Fitting a nanobody to a bacterial kinase

The starting design is a 120-residue nanobody that rests its CDR3 loop and part of its framework against a largely helical face of the target, a bacterial kinase.

Target: MELILFIGLQASGKSRFFRERFADTHVLVSKDLWPHARRKEARQRRLVTEALMAGRSVVVDNTHPDCEQRSPLITLGHELGARVTGFYFESRLEDCLARNARREGRARVPEVALYATVKRLARPRREEGFDSLYHVRWATEGGFIVEDWKEDTDDGR

Starting binder: EVQLVESGGGLVQPGGSLRLSCTTSTSILSFDLMGWYRQAPGKQRELVASISRKGRTNYADSMKGRFTISRDNARNTVFLEMNNLTTEDTAVYYCNAALLLPGDGIEFYWGQGTQVTVSS

A model of the two together, with the target as the first chain:
């Protein structure tokens, strides 16, 4: 049983990656599904709790830009007996802005949201409590490339 | 104050059976979810079985139909029947309950645990 956190800017491929890799095996939890909810964080925690206690694996498909956003979910996952996995989606601002501009209707977000998120976006670290971390990027011919996470170890002496 | 008290753990030989009990200080129907978890030395805690307020049950795949969760609402007790035990089942077993509060709040309650040791 696992709890998966997606990490990355809007329009980085998170929702498509979910549909291709996890839709048949994992419950989707996303604040984007409740645009009118007053307490989206509490609802997210409630739905993750219900799924994990029922023995279901979960994907949380949101941006999770920093430790403050990630830590409550990591703690919850471990408390309820899940392995916690992070997928960091390559989040080059220019690429995400271009993809977002091509989105239609409800899927397109204001550009200020991408600028605000990129300012907070920090690379995840295993010390946050992830049992596994992966890096996800678009493949040149389509689809996704998934690689083992490489921690920054330069300058760390 | 909500209290969960486990009992029924002990030493058993491989192939043996045990029944764990979790008694609550309040009605078990006041909780939205109850379950059994276990933690072996050096391992992460894992879900064993759960039961919802409406009585729907779930089991971790690794239990392979050997374990059964049930309840007695009149006695405020949740049970775990464990059959065909192996040394891999050696762990501390915890009772857990979740209460979903108005305004999207959640309260968790954990018992102190009961030791199950499967050894020849």
């Amino acid at each position: 049983m696992e709890l998966i956190l997606f990490i990355g800017l809007q329009a980085s491929g998170k929702s498509r990656f979910f549909r291709e890799r996890f839709a048949d095996t994992h419950v989707l939890v996303s604040k984007d599904l409740w645009p009118h909810a007053r307490r989206k964080e509490a609802r997210q925690r409630r739905l993750v709790t219900e799924a994990l206690m029922a023995g279901r694996s979960v994907v949380v498909d949101n941006t999770h830009p920093d430790c403050e956003q990630r830590s409550p979910l990591i703690t919850l996952g471990h408390e309820l007996g899940a392995r916690v996995t992070g997928f960091y989606f390559e989040s080059r601002l220019e690429d995400c802005l271009a993809r977002n501009a091509r989105r239609e209707g409800r899927a397109r977000v204001p550009e200020v949201a991408l600028y605000a998120t990129v300012k907070r976006l920090a690379r995840p670290r295993r010390e946050e409590g992830f049992d596994s971390l992966y890096h996800v990027r678009w493949a040149t011919e389509g689809g996704f490339i998934v690689e083992d996470w490489k921690e920054d170890t330069d300058d760390g002496r | 104050e909500v209290q969960l008290v486990e009992s029924g753990g002990g030493l058993v030989q491989p192939g043996g059976s045990l029944r764990l009990s979790c008694t609550t200080s309040t009605s078990i129907l006041s909780f939205d979810l109850m379950g059994w978890y276990r933690q072996a030395p050096g391992k992460q805690r894992e879900l064993v079985a759960s039961i919802s307020r409406k009585g729907r049950t779930n089991y971790a795949d690794s239990m392979k139909g050997r374990f059964t969760i049930s309840r007695d609402n009149a006695r405020n007790t949740v049970f775990l029947e464990m059959n065909n035990l192996t040394t891999e089942d050696t762990a501390v077993y915890y009772c857990n309950a979740a209460l979903l509060l108005p305004g999207d709040g959640i309260e968790f309650y954990w018992g102190q645990g009961t030791q199950v040791t499967v050894s020849s």

Numbering runs sequentially along each chain, not by an antibody scheme. All structures and binding changes here are computed, and none has been checked by experiment.

The binder's CDR3 reaches an arginine-rich stretch, where its Asp104 forms a salt bridge with target Arg46. Binder Leu33 and Ala98 touch target Met53, while binder Phe108 lies against target Thr49, Met53, Leu76 and Leu80. Framework residues add hydrogen bonds around target Glu79. This design is the first running best, and each candidate is built on the running best of the moment.

How do L33I, L100I, G103D and D104L together change affinity? They probably lower it sharply, and no reliable pose emerges. The original residues touch target Met53, Glu50, Arg39 and Arg46. Leucine at 104 cannot keep the salt bridge, but any of the four replacements could be responsible.

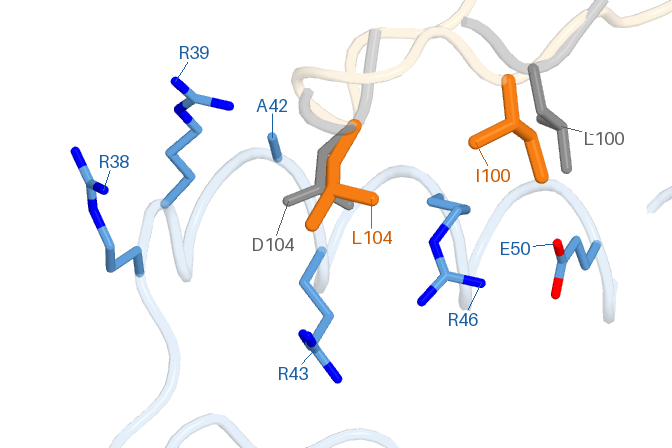
D104L and L100I near target Arg39, Arg43, Arg46 and Glu50, with old side chains gray, new ones orange and target residues blue. In every panel, a dashed line is a polar contact in that particular model; a bond that most other predictions lack is treated as absent in the text.

Does L100Y improve or worsen binding? It is predicted to improve it greatly. In CDR3, leucine lies against target Arg46 and Glu50; tyrosine keeps the arginine contact and hydrogen-bonds to the glutamate. A flat ring with a polar tip plausibly suits this charged pair, even though the salt bridge from binder Asp104 disappears. This candidate becomes the running best.

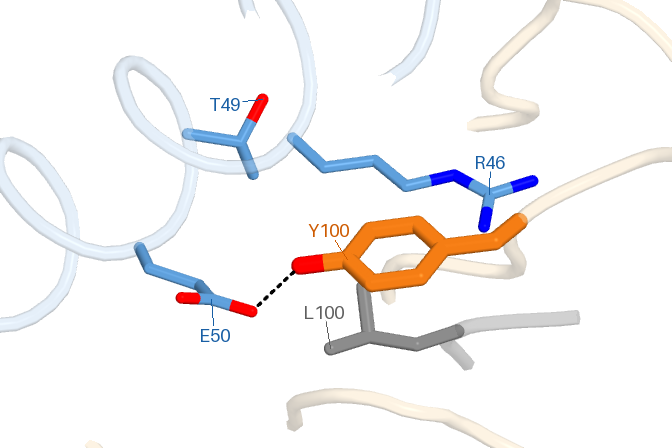
L100Y beside target Arg46, Thr49 and Glu50.

Does combining L33Y, S50T, Y100E and I106F enhance binding? No, modelled binding falls. Binder Glu100 trades the hydrogen bond to target Glu50 for a nearby like charge, a plausible cost. Binder Tyr33 touches only target Met53, where leucine also reaches Thr49 and Glu50. The new Thr50 keeps serine's hydrogen bond, and the new Phe106 meets target Arg46, Thr49 and Glu50.

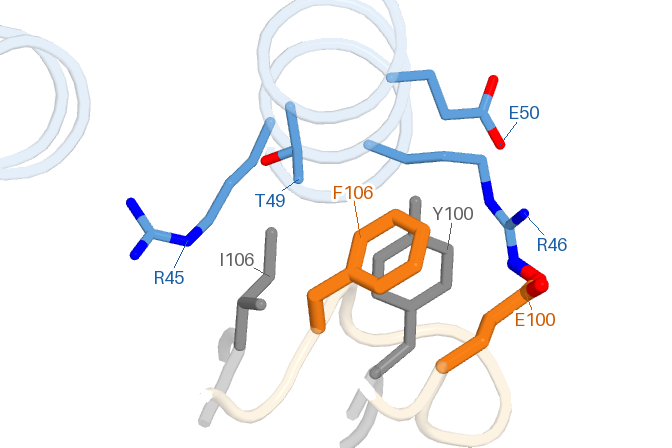
I106F and Y100E with target Arg45, Arg46, Thr49 and Glu50.

Would Y100G lose or gain affinity against the running best? It is predicted to lose a great deal, with no dependable pose. Glycine has no side chain to offer target Arg46 or Glu50, and its flexibility may also loosen CDR3.

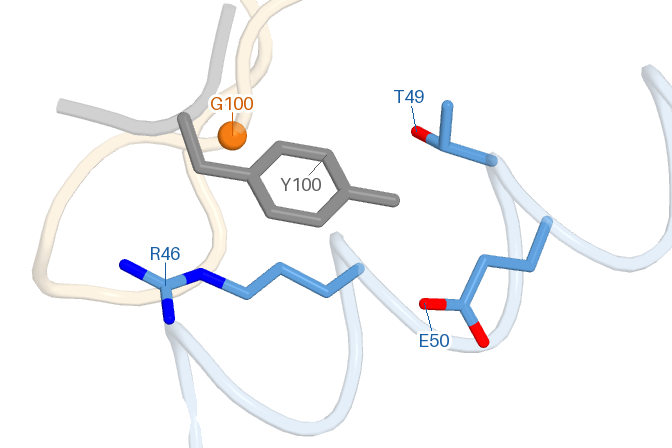
Y100G laid onto the earlier design's pose, with target Arg46, Thr49 and Glu50.

What about L33M, K54G, E107Y and F108L? Computed binding hardly changes, so the running best stays. Binder positions 54 and 107 make no lasting contact before or after. The new Met33 retains only target Met53, and the new Leu108 merely grazes the patch that phenylalanine covers. Added contacts from binder Ala98, Ile106 and Trp110 may compensate.

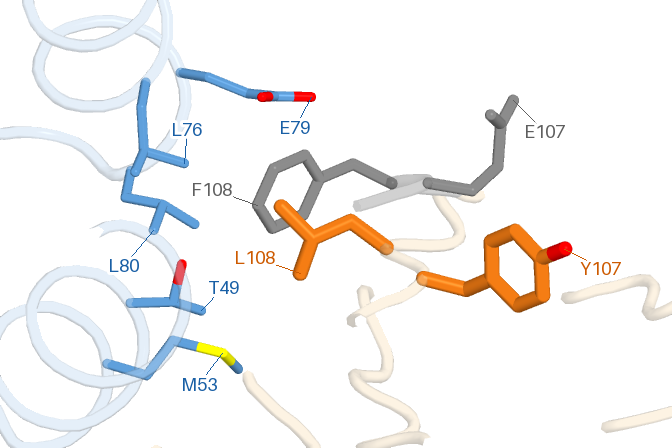
F108L and E107Y with target Thr49, Met53, Leu76, Glu79 and Leu80.

What does S50M do to affinity? It probably lowers it steeply, and the complex has no trustworthy pose. Binder Ser50, in CDR2, hydrogen-bonds to the backbone of target Met53. Methionine is longer and lacks the hydroxyl, so losing that bond is a likely contributor.

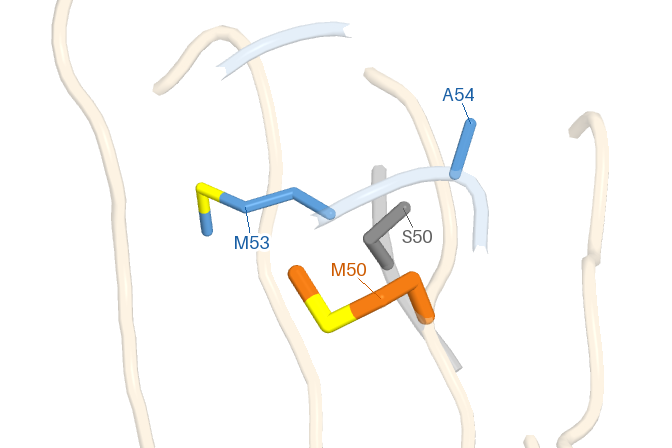
S50M beside target Met53 and Ala54.

Is F108Y a help or a hindrance? The prediction is a large hindrance, without a settled pose. Binder Phe108 sits against target Thr49, Leu76, Glu79 and Leu80. Tyrosine adds only a hydroxyl, but this mostly nonpolar spot may offer it neither room nor a good partner.

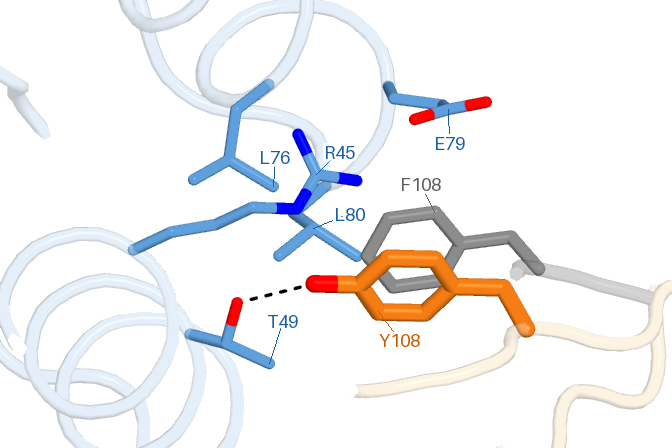
F108Y among target Thr49, Leu76, Glu79 and Leu80.

Do L33F and M34I, both in CDR1, strengthen binding? No, they are expected to weaken it greatly. Binder Phe33 keeps target Glu50 and Met53 but loses Thr49, and binder Ile34 gives up methionine's faint touch on target Met53. Framework contacts also shift, yet these modest changes do not explain so large a drop.

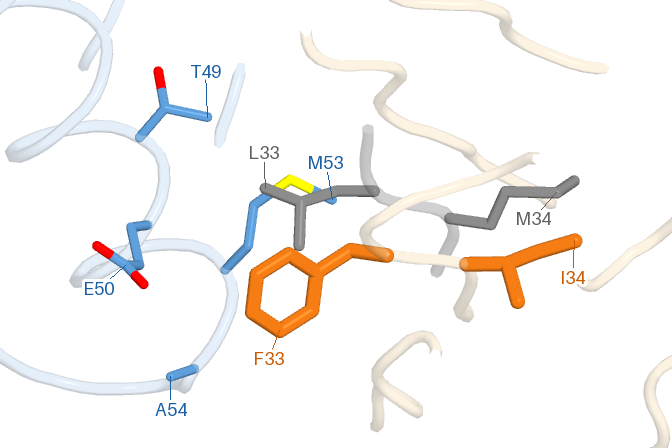
L33F and M34I near target Thr49, Glu50, Met53 and Ala54.

With S50G and Y100D, is affinity lost or gained? Much is lost in the prediction. Binder Asp100 forms a salt bridge with target Arg46 but lacks tyrosine's hydrogen bond to target Glu50. Binder Gly50 cannot keep serine's bond to the backbone of target Met53. A new salt bridge does not guarantee a better interface.

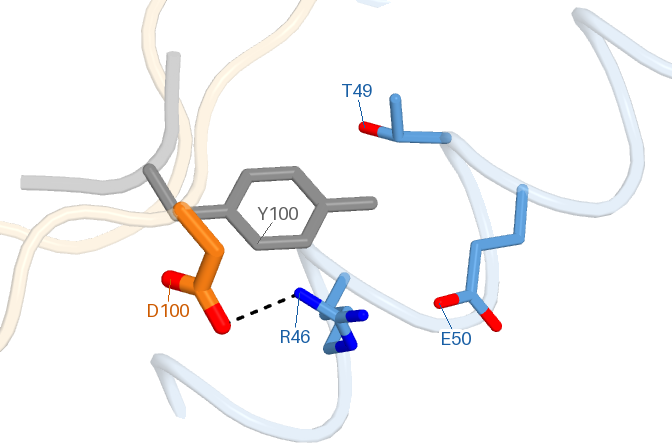
Y100D with target Arg46, Thr49 and Glu50.

And G35I with N96W? Predicted binding is badly impaired, and no convincing pose remains. Binder Gly35 and Asn96 both graze target Met53, and the asparagine also grazes target Leu80. Such light contact need not mean spare room, and the two bulkier side chains may crowd the interface or the nanobody itself.

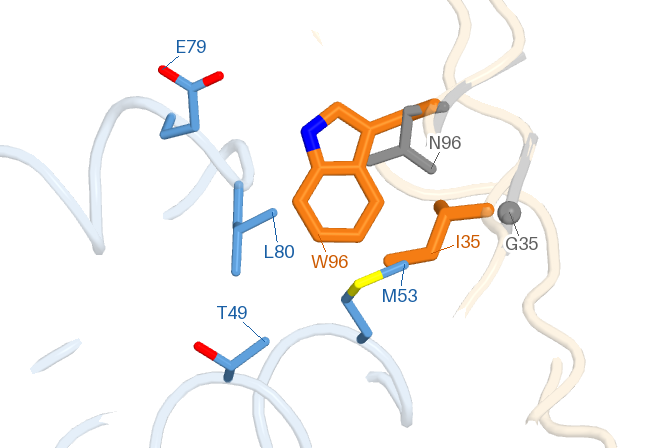
N96W and G35I laid onto the earlier design's pose, with target Thr49, Met53, Glu79 and Leu80.

How does affinity respond to D104W and F108L? It probably rises. In the running best, binder Asp104 touches target Glu41 and Ala42 and makes a backbone hydrogen bond to target Arg45. Tryptophan instead spreads over target Ala42, Arg43, Arg46 and Leu47, where a broad ring can lie along arginine side chains. Binder Leu108 touches its patch more lightly than phenylalanine, so tryptophan is the likelier contributor, though it is not tested alone. Both replacements enter the running best.

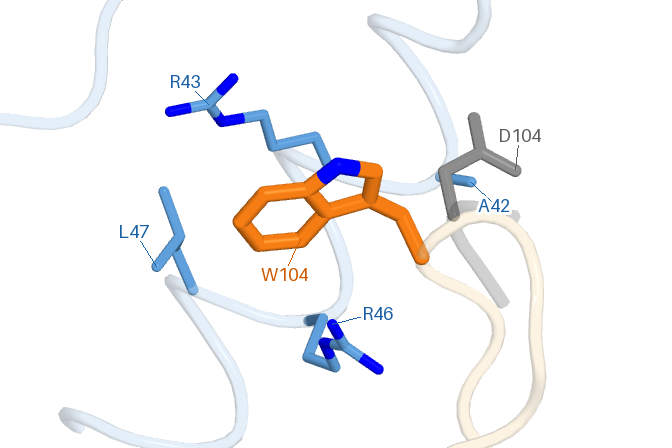
D104W with target Ala42, Arg43, Arg46 and Leu47, the old binder laid onto the new pose.

What happens to binding with L33V, S50E, N96Y and G105L? It is predicted to fall a long way, with no credible pose. Binder Ser50 and Gly105 hydrogen-bond to target Met53 and Arg46 respectively, and the replacements may disturb both bonds. Binder position 33, near target Met53, also shrinks while position 96 grows, so the cause cannot be singled out.

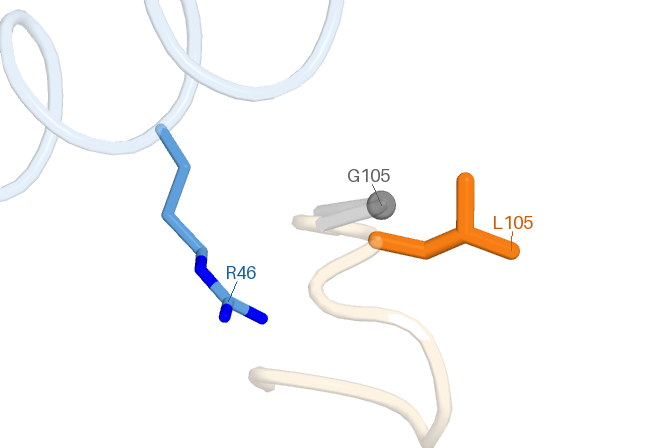
G105L laid onto the earlier design's pose, beside target Arg46.

Does the set L33M, G105E, I106V and L108I enhance binding? Yes, modelled binding improves. Binder Glu105 exchanges glycine's backbone hydrogen bond to target Arg46 for a salt bridge with target Arg39. Binder Ile108 settles against target Thr49 and Leu80, which leucine only brushes. Binder Met33 trades target Glu50 for Ala54 while keeping Met53, and binder Val106 retains only target Arg46. Charge pairing and a closer nonpolar fit may both help, and all four replacements join the running best.

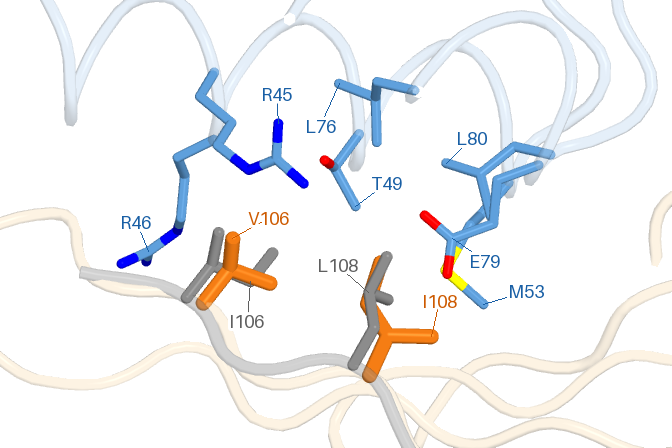
L108I and I106V with target Arg46, Thr49, Leu76 and Leu80.

Is affinity lost or gained through M33I, Y100V, L101D and I108L? A large loss is predicted. Binder Asp101 drops leucine's backbone hydrogen bond to target Arg46, and binder Trp104 slips off target Ala42 and Arg43, suggesting a displaced loop. The new Val100 still touches target Arg46 and Glu50, while the new Ile33 and Leu108 lose target Ala54 and Thr49 respectively.

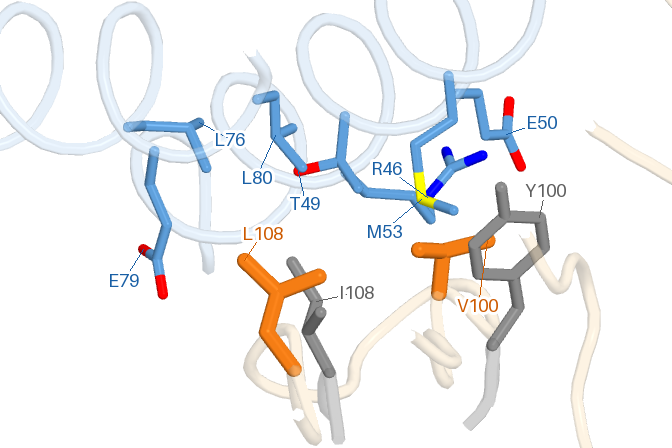
I108L and Y100V with target Arg46, Thr49, Glu50, Glu79 and Leu80.

What of S50M together with L101W? Computed binding is impaired. Binder Trp101 preserves the backbone hydrogen bond to target Arg46. Binder Met50 now finds a place against target Met53 and Ala54, but without serine's hydrogen bond. As with S50M alone, the small hydroxyl seems worth more than added bulk.

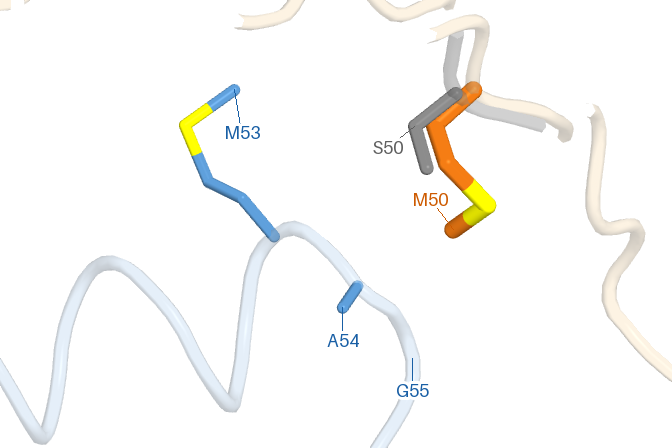
S50M beside target Met53, Ala54 and Gly55.

How do Y100V, W104D, E107Y and I108L affect affinity? They probably reduce it. Binder Asp104 makes salt bridges with target Arg43 and Arg46 but lacks tryptophan's reach to target Leu47. Binder Val100 loses target Glu50, binder Leu108 loses target Thr49, and position 107 still has no steady partner. The new charge pairs apparently do not repay the combined losses.

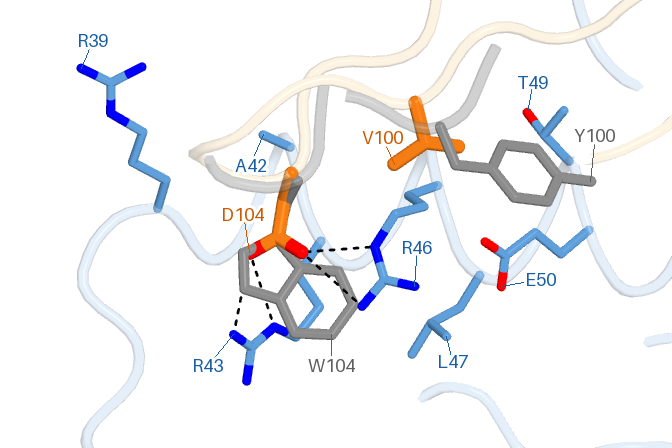
W104D and Y100V with target Arg43, Arg46, Leu47 and Glu50.

Do Y100I and L101Y improve or worsen binding? They are expected to worsen it greatly. Binder Ile100 touches target Arg46 and Glu50, as tyrosine does, while binder Tyr101 loses the backbone hydrogen bond to target Arg46. Touching the same residues need not mean fitting equally well, and these contacts only partly explain the drop.

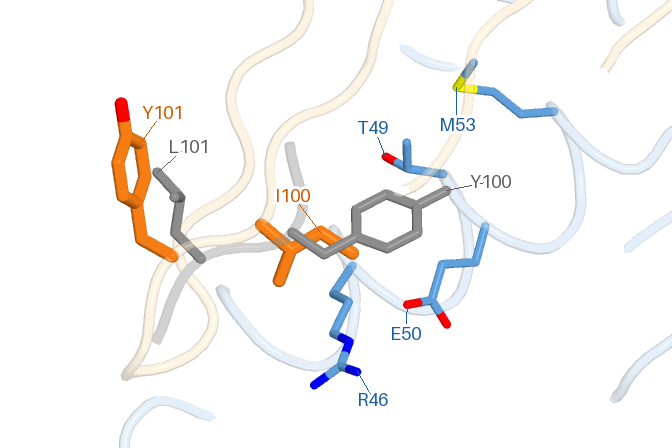
Y100I and L101Y near target Arg46, Thr49, Glu50 and Met53.

Do M33I, Y100A, G103D and W104D enhance binding? No, predicted binding is about the same, and the running best stays. Binder Ala100 has no steady contact, while binder Ile33 keeps target Met53 and Ala54. Binder Asp103 rests against target Arg39 in place of glycine's backbone hydrogen bond, and binder Asp104 forms salt bridges with target Arg43 and Arg46. An acidic loop tip may offset the missing rings, so neither ring appears indispensable.

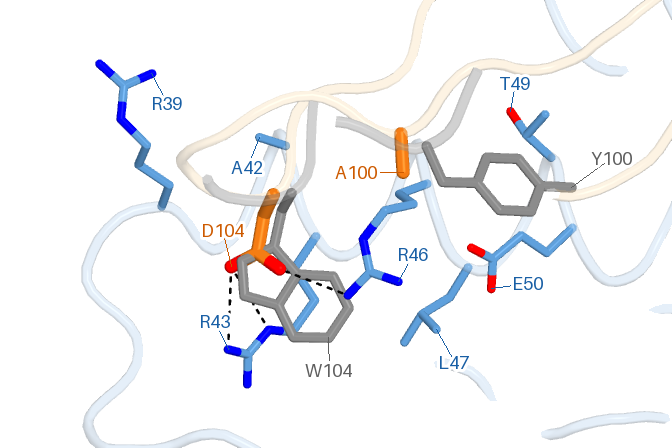
W104D and Y100A with target Arg39, Arg43, Arg46 and Glu50.

The best design overall carries L33M, L100Y, D104W, G105E, I106V and F108I. It is predicted to bind far better than the start, with a confidently modelled interface.

Final binder: EVQLVESGGGLVQPGGSLRLSCTTSTSILSFDMMGWYRQAPGKQRELVASISRKGRTNYADSMKGRFTISRDNARNTVFLEMNNLTTEDTAVYYCNAALYLPGWEVEIYWGQGTQVTVSS

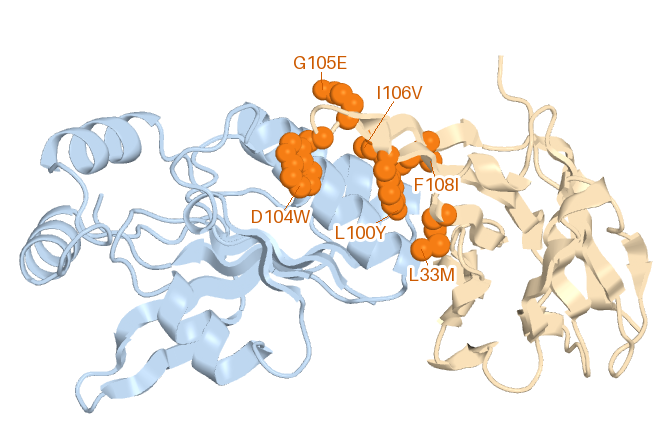
The whole final complex, with the target pale blue, the binder pale orange and side chains that differ from the start as orange spheres.

So what does this target want? Along target Arg39, Arg43, Arg46 and Glu50, the predictions favor a CDR3 that combines broad rings with well-placed acid. Tyrosine at binder position 100 has the clearest support, since its gain is seen alone. Trp104 and Glu105 arrive with other replacements, and aspartates at 103 and 104 may offer an alternative. The final binder also keeps backbone hydrogen bonds from its Leu101 and Gly103.

Around target Met53, Ala54 and Leu80, the predictions favor moderate nonpolar side chains, such as methionine at binder position 33 and isoleucine at 108. They favor keeping binder Ser50 for its hydrogen bond, and the binder's Tyr37, Arg45 and Trp110 against target Glu79 and Leu80. They disfavor glycine at 100, methionine at 50 and tyrosine at 108. On the weaker evidence of combined replacements, they also argue against acid at 100, near target Glu50, and against bulk at 35 and 96.